Our starting design is a 70-residue minibinder, two helices joined by a loop, set against a flavin reductase family protein from Hyphomicrobiales.

Target sequence: MTMTVMPQGFPSMDDAQFRAAMRQLAAGVAVVTTVDGGRRYGITVTSAASVSEDPPLISIGVNKQSWICDALMRSRTFCISILGASQRDIAVGFSRLPRESRFDAGEWTTLATGAPALVGAPAIFDCELFTSVEVKTHHLVIGRILTTRTADSAPLIYRDRKYLTVNEMAD

Starting binder: NSSEEEDADIDAEIRRIKNKLEAIAEQFDDAFEDDDGGLGSEDDLEEIQAMFRQLMPVVKQLIKVLLKRQ

A model of the two together, with the target as the first chain:
């Protein structure tokens, strides 16, 4: 349990208790993509977060060992497609399918950077690399948003190891 | 040399913030990854989500300081 190293005087948290609590934090699901040397790369993340409105910055976490990492750093461009409920199979595929099969599902276009953008996604952020911060096993990658698109669709949510969606609450 | 002192102060602040980021990250297990390089494990997604949520306020501090240098 990495949480056992705490300031003196505080009890350590049990690893299972920590994970159980963290599973309750609902998150949107995105795919992060880039293109490098004519080849498309992509992974599923739940870490997309706004950083700044002016300048317009967004962040993602990328494992240093991931397939996309070196390609993204070389191309210095990437696209974040926030997934809709109907796009669950894309999310699962970008985390589980062989690399060469990941783009077979879904319809893909490009915006300003050439990185693959998922048609019909509730939100798309097409980015140039602004900076990255190496933190342990990951890079926290910050993108400057060049172009966005939106579509009217219910979001795909990840919570408690499940893919979910939401409905507007009734009055 | 007040410009050089200001740059040194900014660099020192960047180092302090990066050290804080590393300290926070050390509280989390390393994610296990398959050879395909994706985040394929649901446990990895939860751990990574938790880490980045704790890092984000400090990252926003870092970005503010980086923007001052430019």
């Amino acid at each position: 349990m990495t949480m056992t190293v705490m300031p003196q005087g505080f009890p350590s948290m049990d690893d299972a208790q920590f994970r159980a609590a963290m599973r309750q934090l609902a998150a949107g699901v995105a795919v992060v993509t880039t293109v490098d040397g004519g080849r498309r790369y992509g992974i599923t993340v739940t870490s997309a977060a706004s950083v700044s409105e002016d300048p317009p910055l967004i962040s993602i976490g990328v494992n240093k060992q991931s397939w996309i990492c070196d390609a993204l750093m070389r191309s210095r461009t990437f696209c974040i497609s926030i997934l809709g409920a109907s796009q669950r199979d894309i999310a699962v595929g970008f985390s589980r399918l062989p690399r060469e099969s990941r783009f077979d599902a879904g319809e893909w276009t490009t915006l300003a950077t050439g990185a693959p953008a998922l048609v019909g996604a509730p939100a798309i952020f097409d980015c140039e690399l602004f900076t990255s911060v190496e933190v342990k096993t990951h890079h926290l990658v910050i993108g400057r948003i060049l172009t966005t698109r939106t579509a009217d669709s219910a979001p795909l949510i990840y919570r408690d190891r499940k893919y979910l969606t939401v409905n507007e609450m009734a009055d | 040399n007040s410009s050089e002192e200001e740059d040194a102060d900014i660099d020192a602040e960047i180092r302090r913030i990066k050290n804080k980021l590393e300290a926070i990250a050390e509280q989390f297990d390393d994610a296990f990854e398959d050879d395909d390089g994706g985040l394929g494990s649901e446990d990895d997604l939860e751990e990574i989500q938790a880490m980045f949520r704790q890092l984000m306020p400090v990252v926003k501090q870092l970005i503010k300081v980086l923007l001052k240098r430019q």

Every structure and binding effect here is a computed estimate, untested by experiment.

The binder's second helix supplies most of the interface. Its Glu46 forms salt bridges with target Arg23 and Arg161, its Phe52 nestles against target Ser47, Gly61, His138 and Leu140, and its Arg53 hydrogen-bonds to the target backbone. The first helix rests against target Phe18 and Lys136.

Binder Glu46 holds those arginines, while binder Gln70 grazes target Phe130. Does a candidate with p.Glu46Asp and p.Gln70Met hold the target more tightly? Seemingly not; its predicted grip stays similar. The shorter aspartate keeps the salt bridge to target Arg161 but loses the one to Arg23, and methionine settles against target Phe130. Loss and gain may cancel, and the starting design remains the current lead.

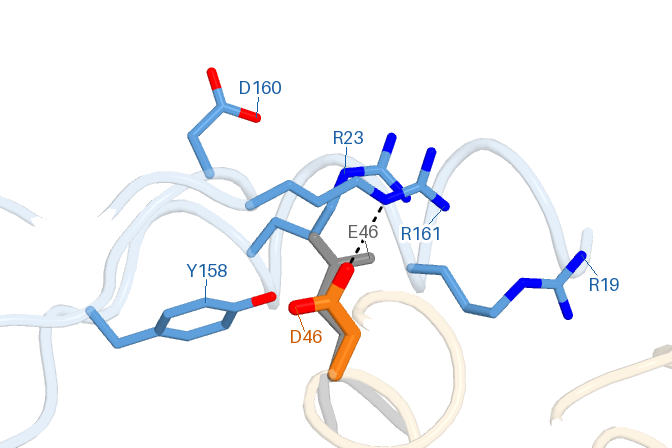
Here is p.Glu46Asp near target Arg23 and Arg161, with the old side chain gray, the new one orange and target residues blue. Only one of the repeated predictions is pictured each time, with dashes for its possible hydrogen bonds; a bond that most other predictions lack is treated as absent in the text.

Binder Glu47 brushes target Arg19, and binder Ile48 leans on target His138. Do p.Glu47Arg and p.Ile48Thr do anything to binding at all? Yes, they are predicted to strengthen it, and this becomes the current lead. The arginine finds no lasting partner, but threonine touches target Gly61 and hydrogen-bonds to target His138. A small hydroxyl-bearing side chain plausibly suits that histidine, although neither edit is tested alone.

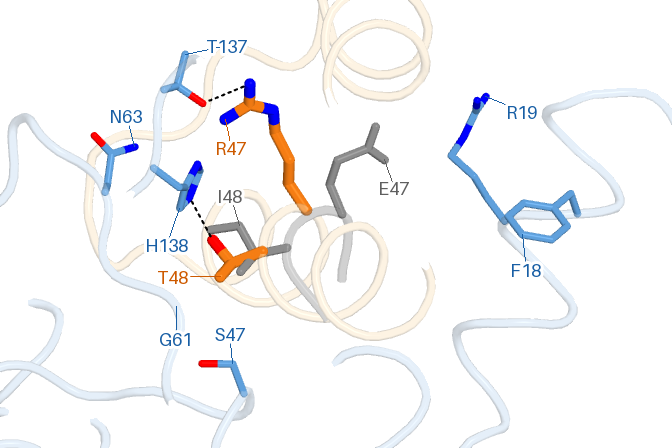
The edits p.Ile48Thr and p.Glu47Arg appear with target Arg19, Gly61 and His138.

Binder Glu46 pairs with the target arginines, binder Arg47 is free, binder Arg53 bonds to the backbone of target Leu25 and Ala26, and binder Leu67 meets target Pro55 and Phe130. Would you expect p.Glu46Arg, p.Arg47Phe, p.Arg53Met and p.Leu67His to make a weaker binder? Yes, far weaker by prediction, and we discard them. The model cannot place this candidate reliably, so there are no contacts to read. Charge repulsion at position 46 and lost hydrogen bonding at 53 are reasonable suspects.

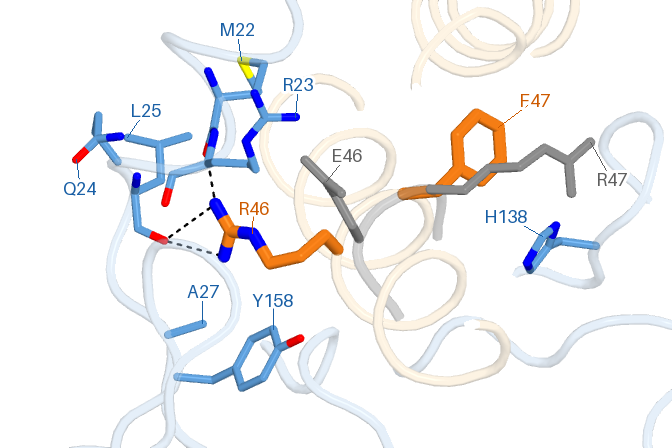
The edits p.Glu46Arg and p.Arg47Phe are drawn with target Met22, Arg23 and Tyr158.

In the current lead, Glu42 forms a salt bridge with target Arg96, and Arg53 grips the target backbone. Do p.Glu42Leu and p.Arg53Lys disrupt the association? Yes, the modeled association suffers, so neither stays. Leucine lies against target Tyr158 and Arg161, while lysine touches target Leu25 without the backbone bonds. Either lost polar interaction could matter: leucine has no charge, and lysine lacks arginine's broad array of hydrogen-bond donors.

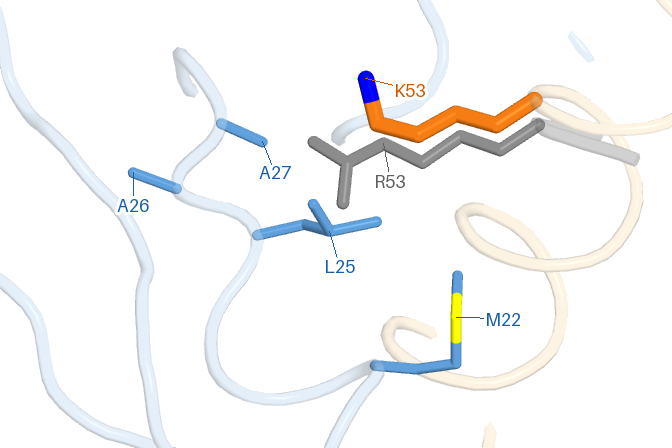
The edit p.Arg53Lys is shown beside target Leu25 and Ala26.

Return to binder Glu46, between target Arg23 and Arg161, and consider binder Leu66, which skims target Thr131. Do p.Glu46Asp and p.Leu66Glu give a tighter hold? Seemingly not; the computed grip loosens, and the current lead stands. Aspartate again bridges only to target Arg161, the new glutamate hardly reaches target Thr131, and the binder shifts. Since the aspartate was tolerated earlier, suspicion falls on the charge at position 66, though its contacts offer no explanation.

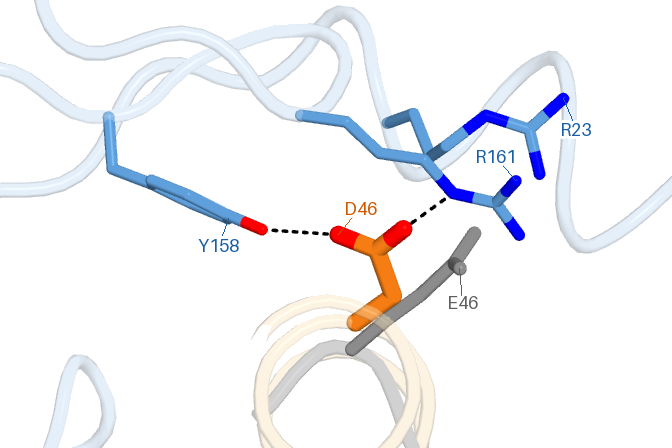
The edit p.Glu46Asp sits among target Arg23, Tyr158 and Arg161.

Binder Gln54 lightly touches target Phe18 and Met22, while binder Ile63 rests on target Val51 and Ile142. Do p.Gln54Ile and p.Ile63Met change binding at all? Not really; the prediction is neutral, and neither is kept. The new isoleucine only grazes target Phe18, but methionine extends to target Leu57, Phe130 and Thr131. Binder contacts with target Ile60, Val135 and Lys136 fall away elsewhere, perhaps offsetting that reach.

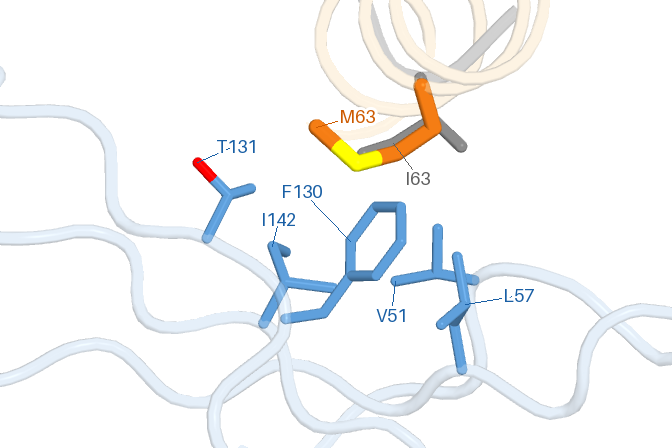
The edit p.Ile63Met faces target Val51, Leu57, Phe130 and Ile142.

Binder Glu26 skirts target Lys136, binder Ala31 skirts target Asp15 and Arg19, and binder Glu42 and Glu46 make their salt bridges. Can you tell me whether p.Glu26Gln, p.Ala31Ser, p.Glu42Arg and p.Glu46Asn make a weaker binder? Yes, weaker in the model, so we leave them behind. The binder shifts, glutamine meets target Lys136, and serine stays peripheral. Arginine has no stable partner, and asparagine touches target Met22 and Arg23 without charge pairing. Removing acids from an arginine-rich surface is the likely cost.

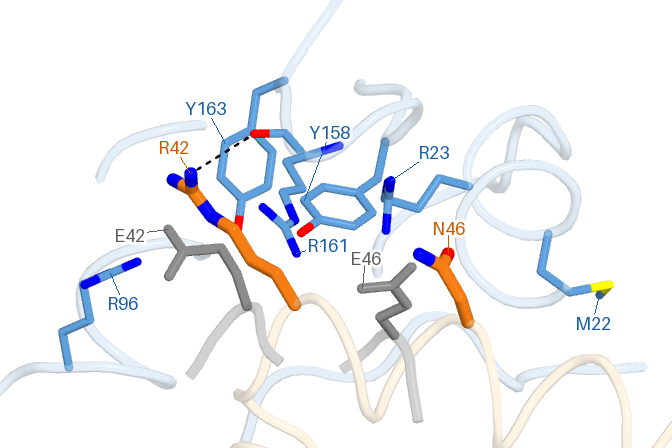
The edits p.Glu46Asn and p.Glu42Arg appear with target Arg23, Arg96 and Arg161.

In the binder's loop, Gly40 hydrogen-bonds through its backbone to target Ser95. Does p.Gly40Asp disrupt the association? No, predicted association is essentially unaffected, and the current lead keeps glycine. Aspartate trades that bond for one to target Ser66 and a salt bridge with target Arg102. The cost of stripping water from these charges may absorb the gain.

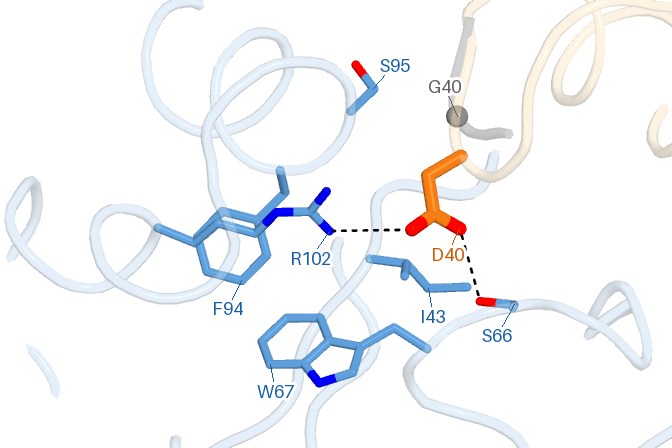
The edit p.Gly40Asp is drawn near target Ser66, Ser95 and Arg102.

Next door, binder Leu39 lies against target Asn63 and Gln65. Does the p.Leu39Ala candidate hold on more tightly? Seemingly yes, by prediction, and it becomes the current lead. Alanine keeps those neighbors and adds target Ser66, while binder Asp44 now touches target Asn63 and hydrogen-bonds to target His138. Trimming a bulky, greasy side chain probably lets the loop settle against this polar patch.

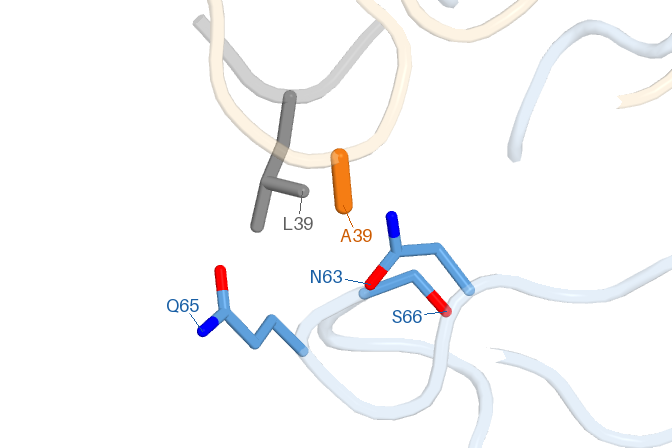
The edit p.Leu39Ala lies beside target Asn63, Gln65 and Ser66.

With binder Ala39 on that patch and binder Gly40 bonded to target Ser95, do p.Ala39Pro and p.Gly40Asp do anything to binding? Not really; the computed effect is neutral, and we keep neither. Proline preserves alanine's contacts, and aspartate touches target Ile43 and bonds to target Ser66. Binder Asp44, however, loses its bond to target His138, which may even the balance.

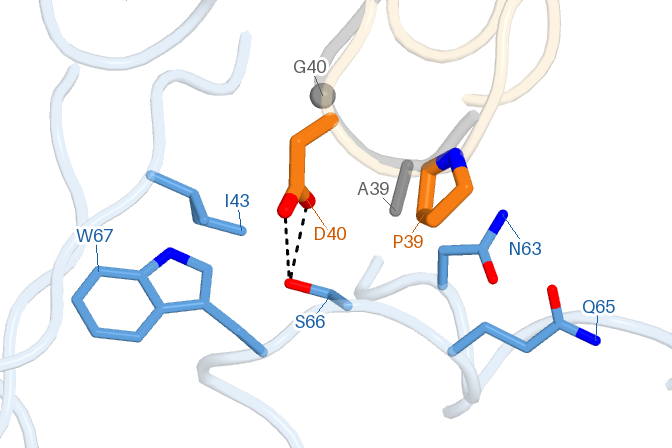
The edits p.Ala39Pro and p.Gly40Asp are shown with target Ile43, Asn63, Gln65 and Ser66.

Binder Leu62 scarcely reaches target Val133. Would you say p.Leu62Phe makes a weaker binder? Not weaker, just about equivalent in the model, so leucine stays. The larger ring does rest on target Val133, but binder Phe52 loses touch with target Ser47. Extra bulk here apparently buys little.

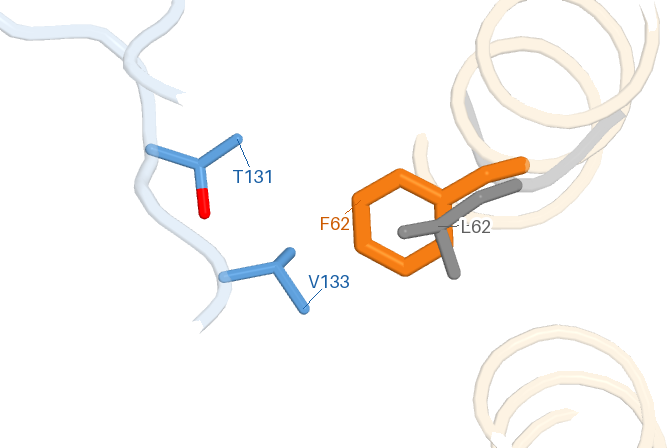
The edit p.Leu62Phe appears next to target Thr131 and Val133.

Binder Ala31 contacts target Phe18 and Arg19, and binder Leu45 lies along target Thr44, Val45 and Thr46. Binder Ala50 meets target Met22, and binder Met51 meets target His138. Do p.Ala31Leu, p.Leu45Met, p.Ala50Phe and p.Met51Leu disrupt the association? No, they are predicted to promote it, and all enter the current lead. Binder Met45 reaches target Tyr158, and binder Phe50 spreads across target Met22 and Arg23. Binder Leu31 keeps the same partners, while Leu51 draws back from target His138. Fuller packing at 45 and 50 is a plausible reason, but the credit belongs to the group.

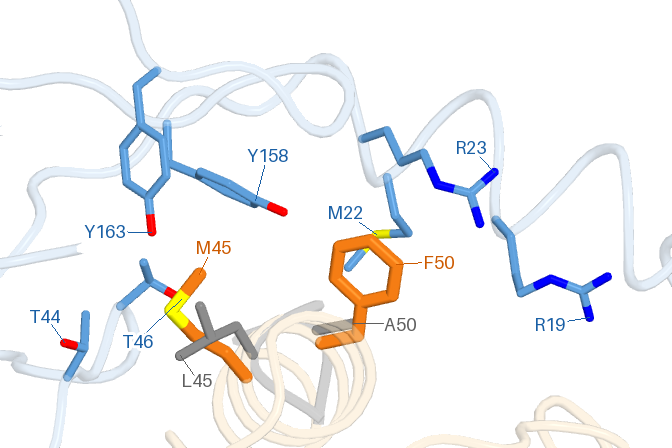
The edits p.Leu45Met and p.Ala50Phe are drawn with target Met22, Arg23, Thr44, Thr46 and Tyr158.

Binder Lys60 makes only glancing contact with target Ser50 and Val51. Does p.Lys60Tyr tighten the hold? Seemingly not; the expected grip stays similar, and lysine remains. Tyrosine bonds to the backbone of target Ser50 and covers target Val51. These contacts look useful and do not explain the flat result.

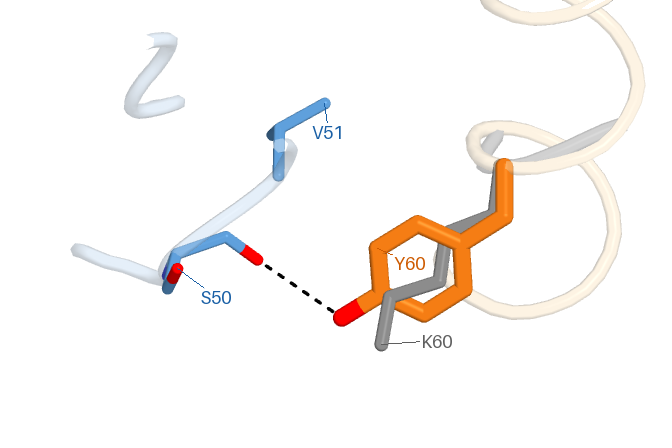
The edit p.Lys60Tyr faces target Ser50 and Val51.

Binder Glu22 touches target Val135 and bonds to the backbone of target Lys136, while binder Gly40 now only brushes target Ser95. Do p.Glu22Asn and p.Gly40Asp affect binding at all? Yes, predicted binding strengthens, and both join the current lead. Asparagine, whose amide can donate as well as accept hydrogen bonds, engages the backbone of target Glu134 and Lys136. Aspartate pairs with target Arg102 and bonds to target Ser66 and the backbone of target Trp67. Because that aspartate brought no gain in earlier candidates, the benefit may come from the asparagine or from the changed surroundings.

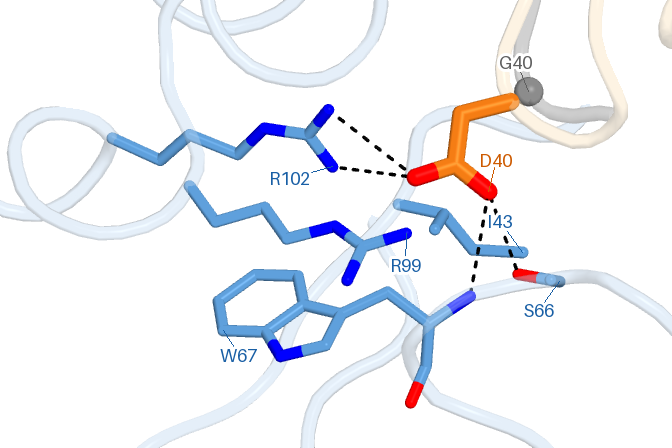
The edit p.Gly40Asp sits among target Ile43, Ser66, Trp67 and Arg102.

Binder Ala39 still adjoins target Asn63, Gln65 and Ser66. Might p.Ala39Pro alone make a weaker binder? Not weaker, simply comparable by prediction, and we retain alanine. Proline touches the same residues, suggesting that either compact side chain fits this loop.

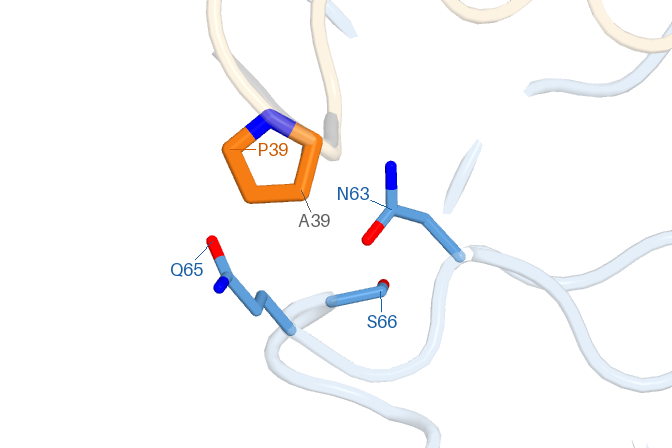
The edit p.Ala39Pro is shown against target Asn63, Gln65 and Ser66.

Binder Lys60 hovers by target Ser50 and Val51, and binder Leu62 by target Val133. Do p.Lys60Leu and p.Leu62Phe disrupt the association? No, the modeled association is about the same, and neither is adopted. Leucine meets target Val51 and phenylalanine meets target Val133. As with the earlier edits at these positions, closer contact with the valines seems to add little.

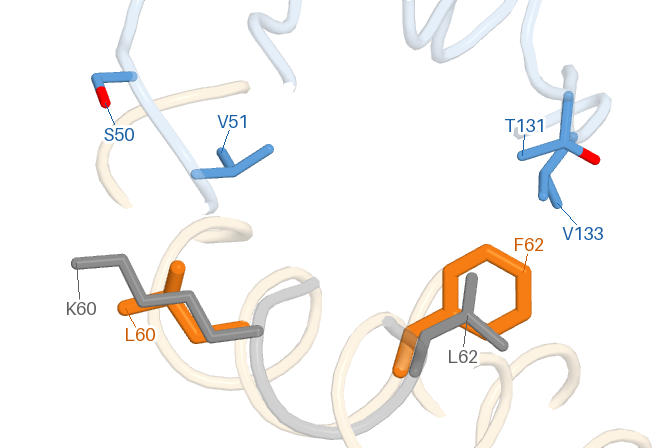
The edits p.Leu62Phe and p.Lys60Leu appear with target Val51 and Val133.

The best design overall therefore carries p.Glu22Asn, p.Ala31Leu, p.Leu39Ala, p.Gly40Asp, p.Leu45Met, p.Glu47Arg, p.Ile48Thr, p.Ala50Phe and p.Met51Leu. It is predicted to bind far better than the starting design, with a confidently modeled interface.

Its sequence: NSSEEEDADIDAEIRRIKNKLNAIAEQFDDLFEDDDGGADSEDDMERTQFLFRQLMPVVKQLIKVLLKRQ

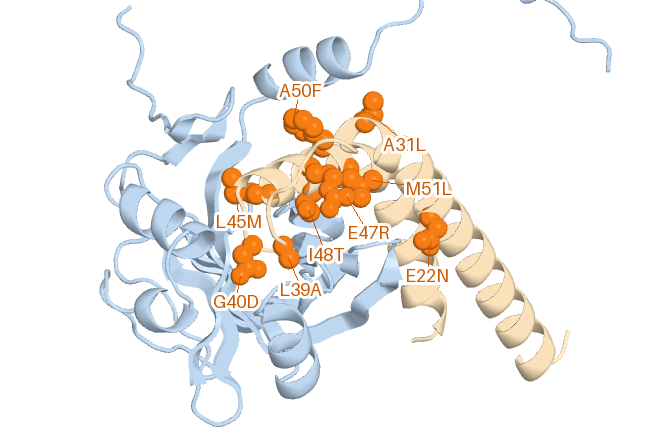
The whole complex shows the target in pale blue and the binder in pale orange, with side chains that differ from the start as orange spheres.

So what does this target want from a binder? The predictions favor acids at binder positions 42 and 46, facing target Arg96 and Arg23, and arginine at 53 to hold the target backbone. They favor a compact residue at 39, the one gain traced to a single edit. In combination with other edits, they also favor threonine at 48 beside target His138, asparagine at 22, aspartate at 40 near target Arg102, and methionine and phenylalanine at 45 and 50. Binder Phe52, Val59 and Ile63 supply hydrophobic contact with the target's strands in both the starting and best designs.

The predictions disfavor candidates that neutralize or reverse the acids at 42 and 46, replace the arginine at 53, or put an acid at 66, though each warning comes from grouped edits. They show little reward for simply adding hydrophobic contact at binder positions 60, 62 or 63.